# Designing a minibinder against nuclear mitotic apparatus protein 1

The target is a segment of simian nuclear mitotic apparatus protein 1 (NuMA), which helps organize the poles of the mitotic spindle. The site is a mostly helical surface with adjoining loops.

Target sequence: MTIHATRGAALLSWVNSLHVADPVEAILQLQDCSIFIKIIDRIHGTEEGQQILQQPVPERLDFVCSFLQKNRKHPSSPECLVSAQKVLEGSELELAKMTMLLLYHSTVSSKSPRDWEQFEYKIQAELAVILKFVLDHEDGLNLNEDLENFLQKAQGRVGAQENCVVK

Starting binder, 80 residues: QDHEEEEEEDEDEEALREEDVQELLELVIILIRSDREEYKGGDGKDDRERRRARRELYARLDGILRRYLRRRRRFRRRRR

Computed backbone of the complex, before any changes:
């Protein structure tokens, strides 16, 4: 399973643009959740993450997953969006989903500065595509499947309609 | 794919892309925040007018996205 290259690059560009840590060059480098926790603190202007960063990775991951679930449009939905086990096993797909959802939460929060102008237009456009995808699908019952399909290259599809994201 | 677009697009074409991208981001952000405001209740405005405005913003957003995705595929062929 491979992540859609342009979407992966845009997500990493967004993460690195927040300057909460040294730049990362691969999604797998997000596996220990330290950057996610620093981003959450940055978005909310808090220091709660410092205590969480002292804990082992499984507890950090539980914190991040709970945060993302609590802050979705439908927090009572029974659908589990992120599998902690898959993250611990090194799933880039799972980490990309976490990044995508965190990007969306950053946009929902009015406290985030509009630093989009710092990106090349190609990256800005792809981030907008990513954000629109979440907006269009977060009311659905299969959000997890939709996110995974969106982030992956199409497999066994009819034709390569990369400009059409609904598959 | 043939090299049908051998003419290098000049400053006008790039300005349109820049304006399209800026509008795309602005529309997406407005729609995302409006979606969360509608979910919590309105500011006293007619819900019908709010839904109509959202549909118009969605239509414009989709138009920009369709142009962007088509242009992106075409520009991959302009390398020399």
């Amino acid at each position: 399973m491979t992540i859609h290259a342009t979407r992966g690059a845009a997500l990493l560009s967004w993460v690195n643009s927040l300057h909460v840590a040294d730049p990362v060059e691969a999604i797998l480098q997000l596996q220990d959740c330290s950057i996610f926790i620093k981003i959450i603190d940055r978005i909310h202007g808090t220091e709660e993450g410092q205590q969480i960063l002292q804990q082992p990775v499984p507890e950090r991951l539980d914190f991040v997953c709970s945060f993302l679930q609590k802050n979705r449009k439908h927090p009572s939905s029974p659908e589990c969006l992120v599998s902690a086990q898959k993250v611990l096993e090194g799933s880039e797909l799972e980490l990309a989903k976490m990044t995508m959802l965190l990007l969306y939460h950053s946009t929902v929060s009015s406290k985030s500065p509009r630093d989009w102008e710092q990106f090349e237009y190609k990256i800005q456009a792809e981030l907008a595509v990513i954000l629109k995808f979440v907006l269009d699908h977060e009311d659905g019952l299969n959000l997890n499947e939709d996110l995974e399909n969106f982030l992956q290259k199409a497999q066994g599809r009819v034709g390569a309609q990369e400009n059409c994201v609904v598959k | 794919q043939d090299h049908e677009e051998e003419e290098e697009e000049d400053e006008d074409e790039e300005a349109l892309r820049e304006e399209d991208v800026q509008e795309l981001l602005e529309l997406v952000i407005i729609l995302i925040r409006s979606d969360r405001e509608e979910y919590k209740g309105g500011d006293g405005k007619d819900d019908r007018e709010r839904r109509r405005a959202r549909r118009e913003l969605y239509a414009r957003l989709d138009g920009i996205l369709r142009r962007y995705l088509r242009r992106r595929r075409r520009f991959r062929r302009r390398r020399r």

All structures and binding outcomes here come from computational prediction, not from experiment.

The binder's first helix lies along the target from Tyr121 to Lys73, while its second helix meets the target's Ala125, Lys132 and Leu135. Each variant mutates the current lead, meaning the best design so far, and is compared with it. The starting design is the first lead.

## Valine in place of Ile32, histidine in place of Arg36

This first-helix variant is inferior by the score. The binder's Ile32 nestles among the target's Tyr104, Thr107, Val108, Leu131 and Leu135, and the shorter valine loses Thr107 and Leu131. Histidine touches the target's Tyr104 and Val108 but gives up arginine's salt bridge to Glu138. Looser packing, lost charge pairing or both could be responsible.

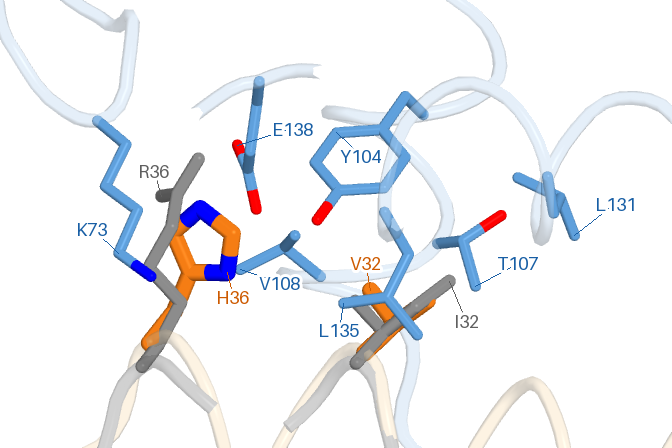
Valine at 32 and histidine at 36 near the target's Tyr104, Leu131 and Glu138, with old side chains gray, new ones orange and target residues blue. Here and below, any dashes link polar atoms that lie close in one sampled model; the text counts only contacts that most of the models share.

## Methionine in place of Ile32, tryptophan in place of Arg36

By the score, this pair is far inferior, and no reliable binding arrangement emerges. Methionine may fit isoleucine's hydrophobic pocket poorly, and bulky, neutral tryptophan cannot form a salt bridge with the target's Glu138.

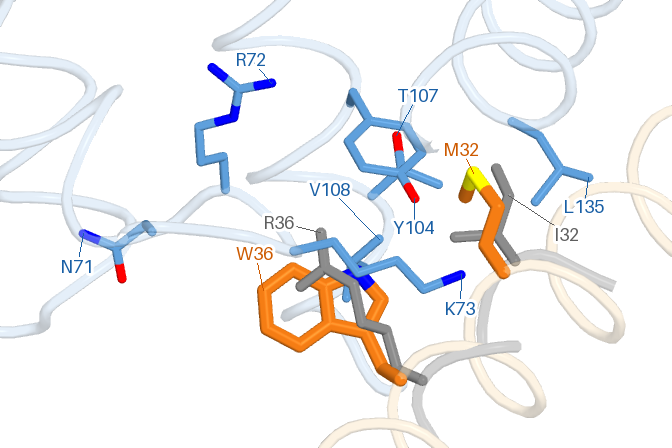
Methionine at 32 and tryptophan at 36, with the target's Lys73, Tyr104, Val108 and Leu135.

## Phenylalanine in place of Arg33, leucine in place of Arg36

The variant is far inferior by the score, and its position on the target is uncertain. In the lead's first helix, Arg33 hydrogen-bonds to the backbone of the target's Thr107, and Arg36 pairs with the target's Glu138. Hydrocarbon side chains can do neither, which plausibly explains the drop.

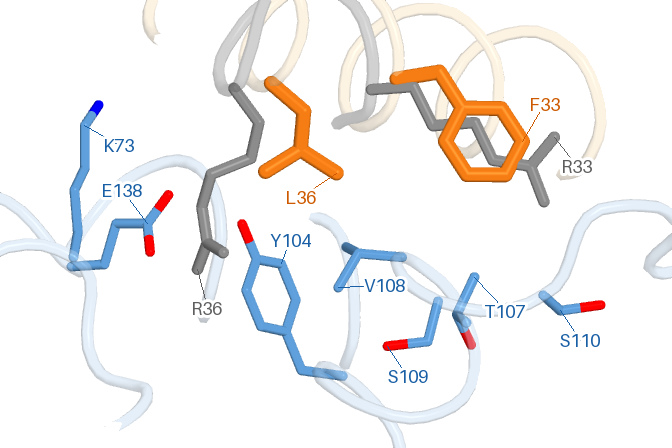
Phenylalanine at 33 and leucine at 36, with the target's Lys73, Thr107 and Glu138.

## Methionine in place of Tyr39, aspartate in place of Leu65

The score marks this variant as inferior. In a binder loop, methionine keeps tyrosine's contact with the target's Lys73 but loses the packing and hydrogen bond with His74. On the second helix, aspartate abandons leucine's contact with the target's Lys132, and the binder's Asp62 also loses its salt bridge to that lysine. Lysine has a long hydrocarbon stem, which may suit a nonpolar neighbor here better than another acid.

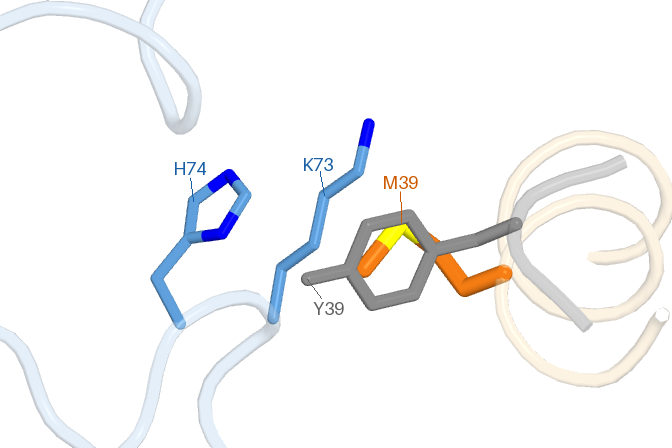
Methionine at 39 beside the target's Lys73 and His74.

## Aspartate in place of Tyr58, glycine in place of Arg73

These second-helix mutations give an inferior design by the score. Aspartate trades tyrosine's packing on the target's Leu135 for a salt bridge to Lys132, but sits near the target's Asp136, where repulsion may offset the gain. The binder's Arg73 only grazes the target, though glycine could weaken the helix.

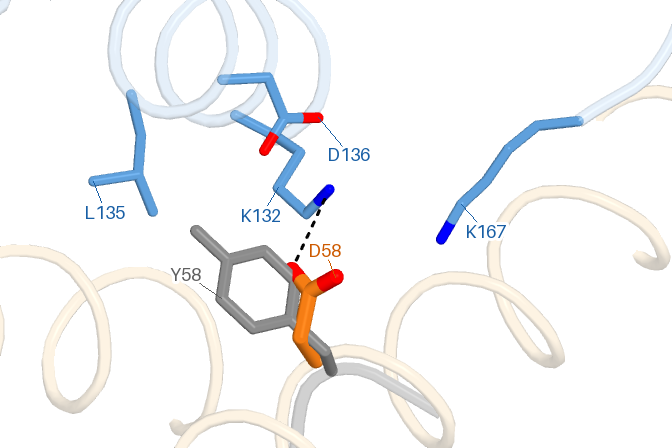
Aspartate at 58 near the target's Lys132, Leu135 and Asp136.

## Isoleucine in place of Leu24, serine in place of Leu25

Here the result is far inferior by the score. On the first helix, isoleucine preserves the contact with the target's Ala128. Leu25, however, spans the target's Trp116, Gln124 and Ala128, and small, polar serine reaches only Trp116. That lost packing is the likelier cause, although the binder's Tyr39 also leaves the target's His74.

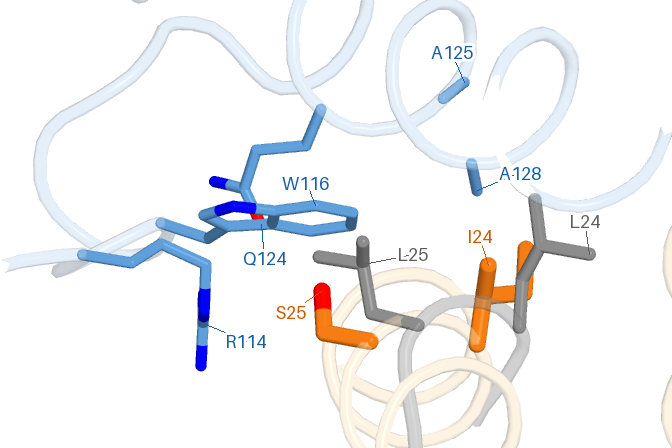
Isoleucine at 24 and serine at 25, with the target's Trp116, Gln124 and Ala128.

## Methionine in place of Ile32, isoleucine in place of Arg33

Far inferior by the score, this variant cannot be placed on the target with confidence. It alters the binder's pocket-filling residue and removes the neighboring hydrogen bond to the target's Thr107. Each position has already featured in a large drop, so neither can be singled out.

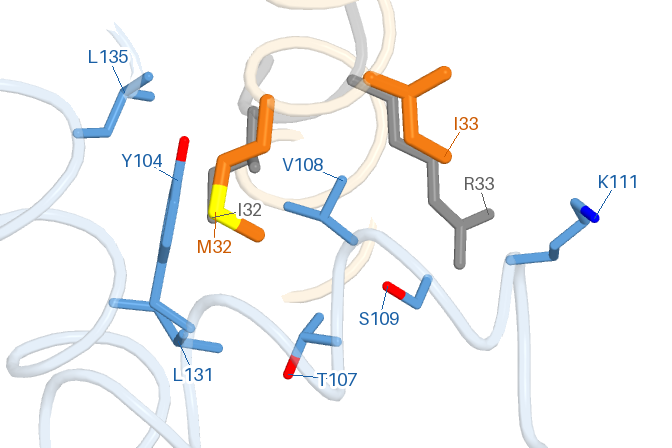
Methionine at 32 and isoleucine at 33, with the target's Tyr104, Thr107 and Val108.

## Leucine in place of Val28, phenylalanine in place of Asp62

The score rates this pair far inferior, and the modelled complex is unreliable. Val28, on the first helix, rests against the target's Leu131 and Lys132, where leucine may be too large. On the second helix, phenylalanine cannot reproduce aspartate's salt bridge to the same lysine.

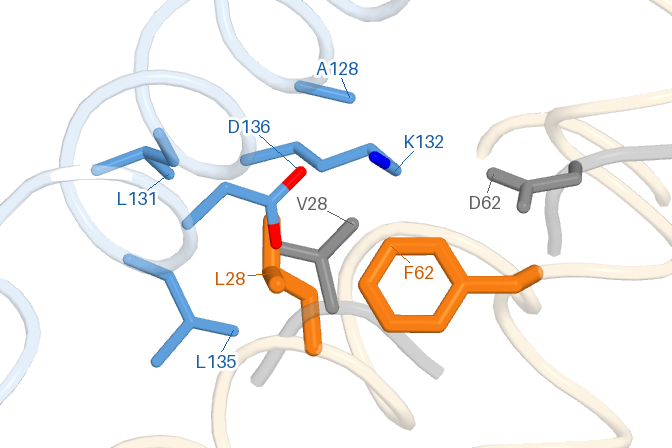
Leucine at 28 and phenylalanine at 62, with the target's Leu131 and Lys132.

## Aspartate in place of Leu24, alanine in place of Glu26

This first-helix variant is far inferior by the score and yields no trustworthy complex. The binder's Glu26 has no stable target contact, whereas Leu24 lies against the target's Ala128. Putting a charge beside that nonpolar surface is the more probable problem.

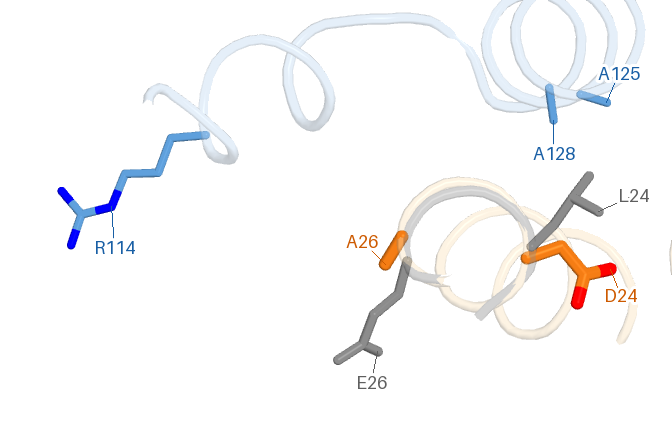
Aspartate at 24 and alanine at 26, with the target's Arg114, Ala125 and Ala128.

## Methionine in place of Leu24, asparagine in place of Asp62

The variant is superior by the score and becomes the current lead, carrying both mutations forward. Flexible methionine reaches the target's Ala125 as well as Ala128. Asparagine replaces the salt bridge to the target's Lys132 with a hydrogen bond, and the binder's Tyr58 gains a hydrogen bond to the target's Asp136. Either mutation could supply the benefit. The binder's Tyr39 loses its target contacts, suggesting that they are dispensable.

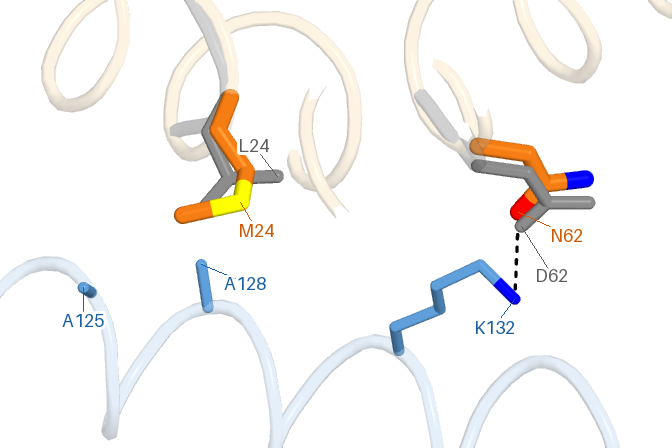
Methionine at 24 and asparagine at 62, with the target's Ala125, Ala128 and Lys132.

## Aspartate in place of Glu18, lysine in place of Arg51

By the score, this variant is about level with the current lead, which stays. Both mutations preserve charge, and neither original residue holds a stable target contact. Aspartate, on the first helix, merely brushes the target's Tyr121, while lysine, on the second, makes no lasting contact.

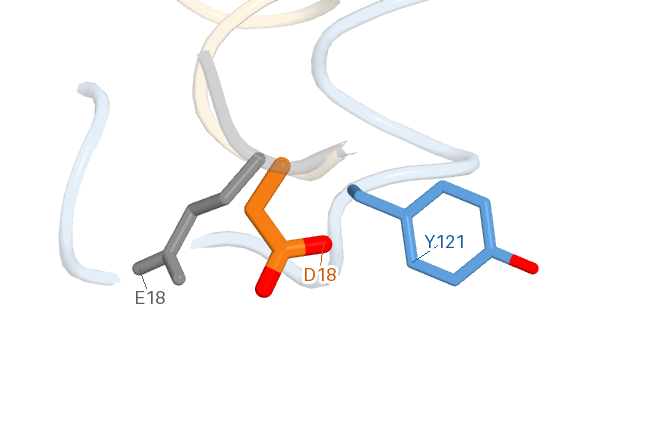
Aspartate at 18 near the target's Tyr121.

## Phenylalanine in place of Tyr58, histidine in place of Asn62

This pair proves inferior by the score. Phenylalanine still rests on the target's Leu135 but lacks the hydroxyl that bonds to Asp136. Histidine only skims the target's Lys132, losing asparagine's hydrogen bond. The second helix thus sheds two polar links, a likely source of the decline.

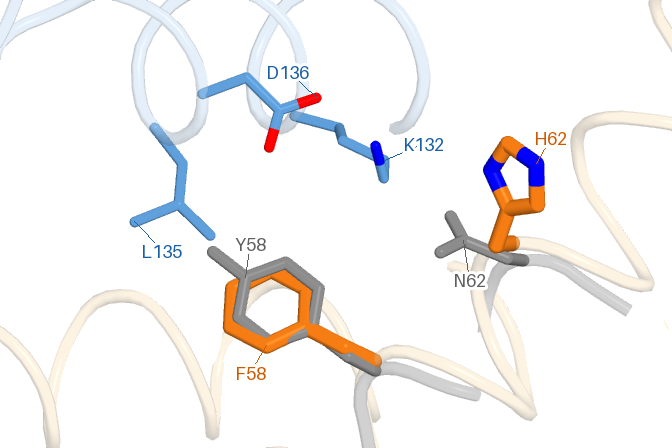
Phenylalanine at 58 and histidine at 62, with the target's Lys132, Leu135 and Asp136.

## Tyrosine in place of Leu31, leucine in place of Arg33

The outcome is far inferior by the score, with no dependable placement of the binder. Leu31, on the first helix, lightly touches the target's Leu135, and tyrosine might crowd that spot. Leucine removes Arg33's hydrogen bonds to the target backbone at Thr107 and Ser110. Every hydrophobic replacement of Arg33 has accompanied a large drop, though always alongside another mutation.

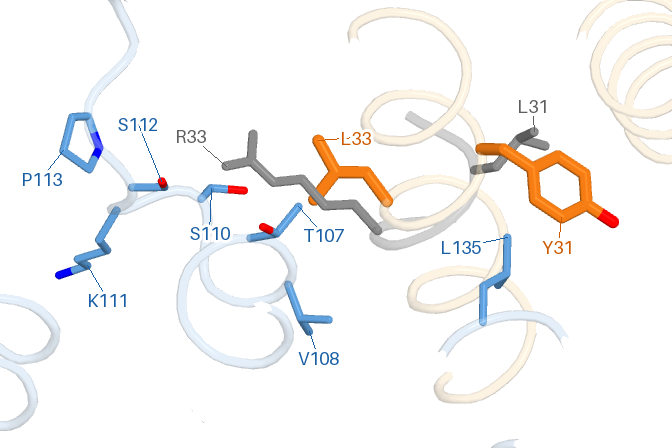
Tyrosine at 31 and leucine at 33, with the target's Thr107, Ser110 and Leu135.

## Leucine in place of Arg17, tryptophan in place of Tyr39

Superior by the score, this variant becomes the current lead with both mutations. Arg17, on the first helix, has no stable target contact, but leucine lies against the target's Tyr121. The binder's Glu14 also gains packing and a hydrogen bond there, while Met24 loses its alanine contacts. Loop position 39 stays unengaged with either ring. Covering the target's tyrosine is therefore the likelier benefit, although the mutations are not tested separately.

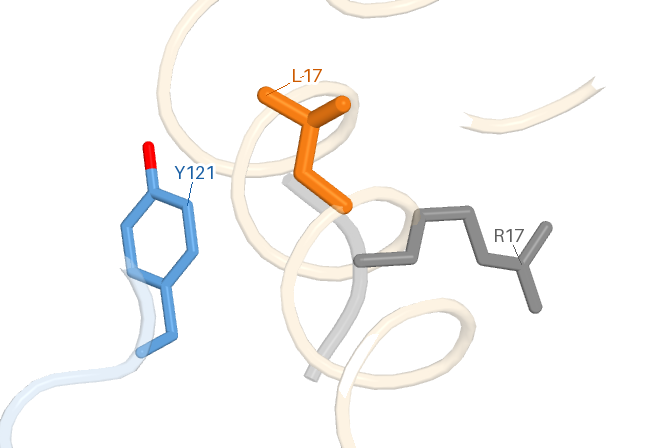
Leucine at 17 beside the target's Tyr121.

## Asparagine in place of Tyr58, isoleucine in place of Leu65

The score is essentially unchanged, so the lead is kept. Asparagine gives up tyrosine's contacts with the target's Leu135 and Asp136 but hydrogen-bonds to Lys132, which isoleucine touches more lightly than leucine does. Elsewhere, the binder's Met24 and Trp39 gain contacts while Arg33 and Arg36 lose bonds to the target backbone. These shifts may cancel, and they caution against treating any one hydrogen bond as essential.

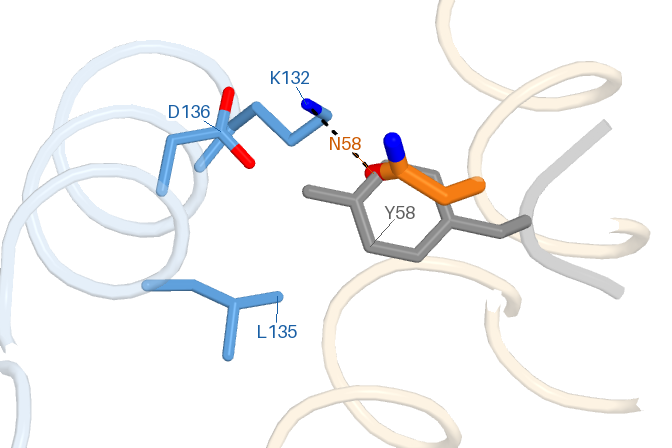
Asparagine at 58 near the target's Lys132, Leu135 and Asp136.

## Arginine in place of Val21, phenylalanine in place of Tyr58

This variant is far inferior by the score, and its binding geometry is unresolved. Val21, on the first helix, tucks against the target's Tyr121, Gln124 and Ala125, probably leaving little room for a long, charged arginine. Phenylalanine at 58 accompanied a smaller decline earlier, which points toward arginine as the main cause.

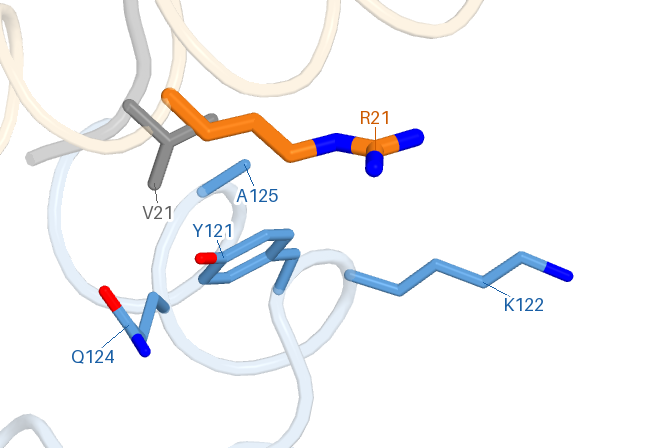
Arginine at 21 with the target's Tyr121, Gln124 and Ala125.

## Methionine in place of Glu18, glutamate in place of Asp35

These first-helix mutations leave the score about the same and are not retained. Methionine lies against the target's Tyr121, as Glu18 does in this lead. Glutamate at 35 keeps the salt bridge to the target's Lys73, loses contact with Leu135, and exchanges one acidic target neighbor, Glu138, for another, Asp139. The main interactions survive, consistent with the tie.

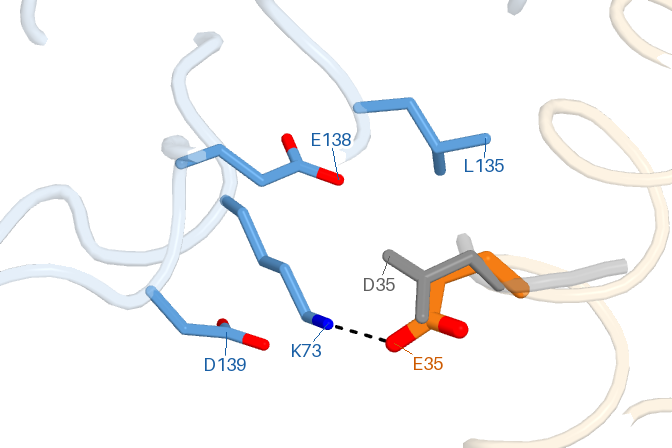
Glutamate at 35 among the target's Lys73, Leu135, Glu138 and Asp139.

## Tryptophan in place of Tyr58, methionine in place of Leu61

By the score, this second-helix variant is inferior. Tryptophan retains packing on the target's Leu135 and Asp136 but loses the hydrogen bond, while methionine keeps leucine's contact with the target's Lys132. The binder's Glu14 also loses its hydrogen bond to the target's Tyr121. The extra bulk apparently does not repay these losses.

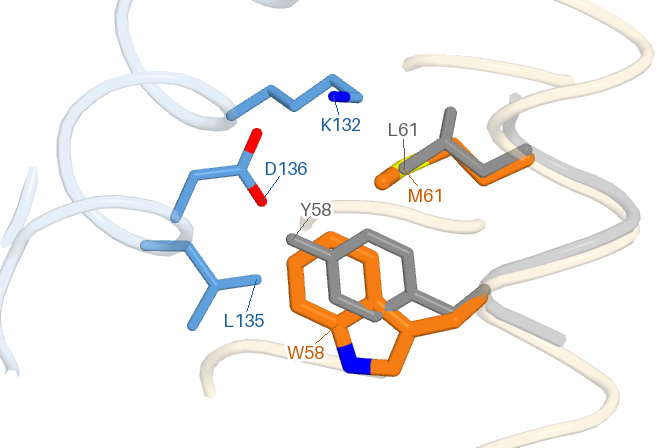
Tryptophan at 58 and methionine at 61, with the target's Lys132, Leu135 and Asp136.

## The final design

The best design carries leucine in place of Arg17, methionine in place of Leu24, tryptophan in place of Tyr39 and asparagine in place of Asp62. It is superior to the start by the score, and its interface is predicted with confidence.

Final sequence: QDHEEEEEEDEDEEALLEEDVQEMLELVIILIRSDREEWKGGDGKDDRERRRARRELYARLNGILRRYLRRRRRFRRRRR

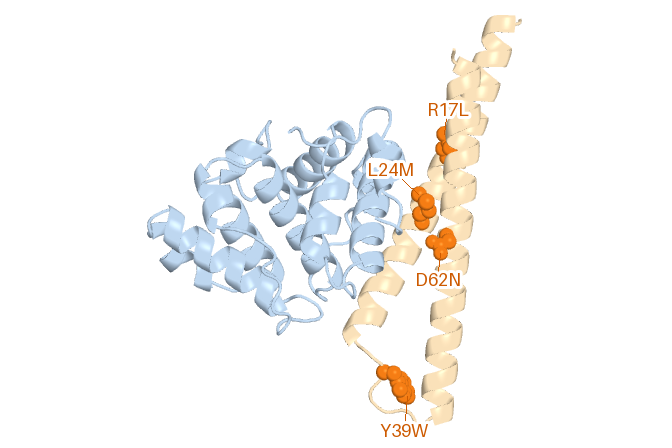
The final complex, with the target pale blue, the binder pale orange and side chains that differ from the start as orange spheres.

## What this target wants from a binder

Because mutations come in pairs, preferences at single positions remain inferences. The predictions favor a hydrophobic stripe along the binder's first helix: leucine at 17 over the target's Tyr121, compact valines at 21 and 28, leucine at 25 against the target's Trp116, and isoleucine at 32 in the pocket between the target's Tyr104 and Leu135. Methionine suits position 24, although its contacts come and go.

Beyond that stripe, they favor arginine at 33 for the target's Thr107 backbone, an acid at 35 for its Lys73, and arginine at 36 for its Glu138. On the second helix, they favor leucines at 61 and 65 and asparagine at 62 around the target's Lys132. Position 58 seems to prefer an uncharged residue that makes a hydrogen bond: tyrosine, with asparagine a possible alternative. Positions 18, 39 and 51 appear more permissive.

The predictions argue against charges at 21, 24, 58 or 65, a small polar residue at 25, reshaping the side chains at 28 or 32, aromatic rings at 62, and hydrophobic replacements for the arginines at 33 and 36.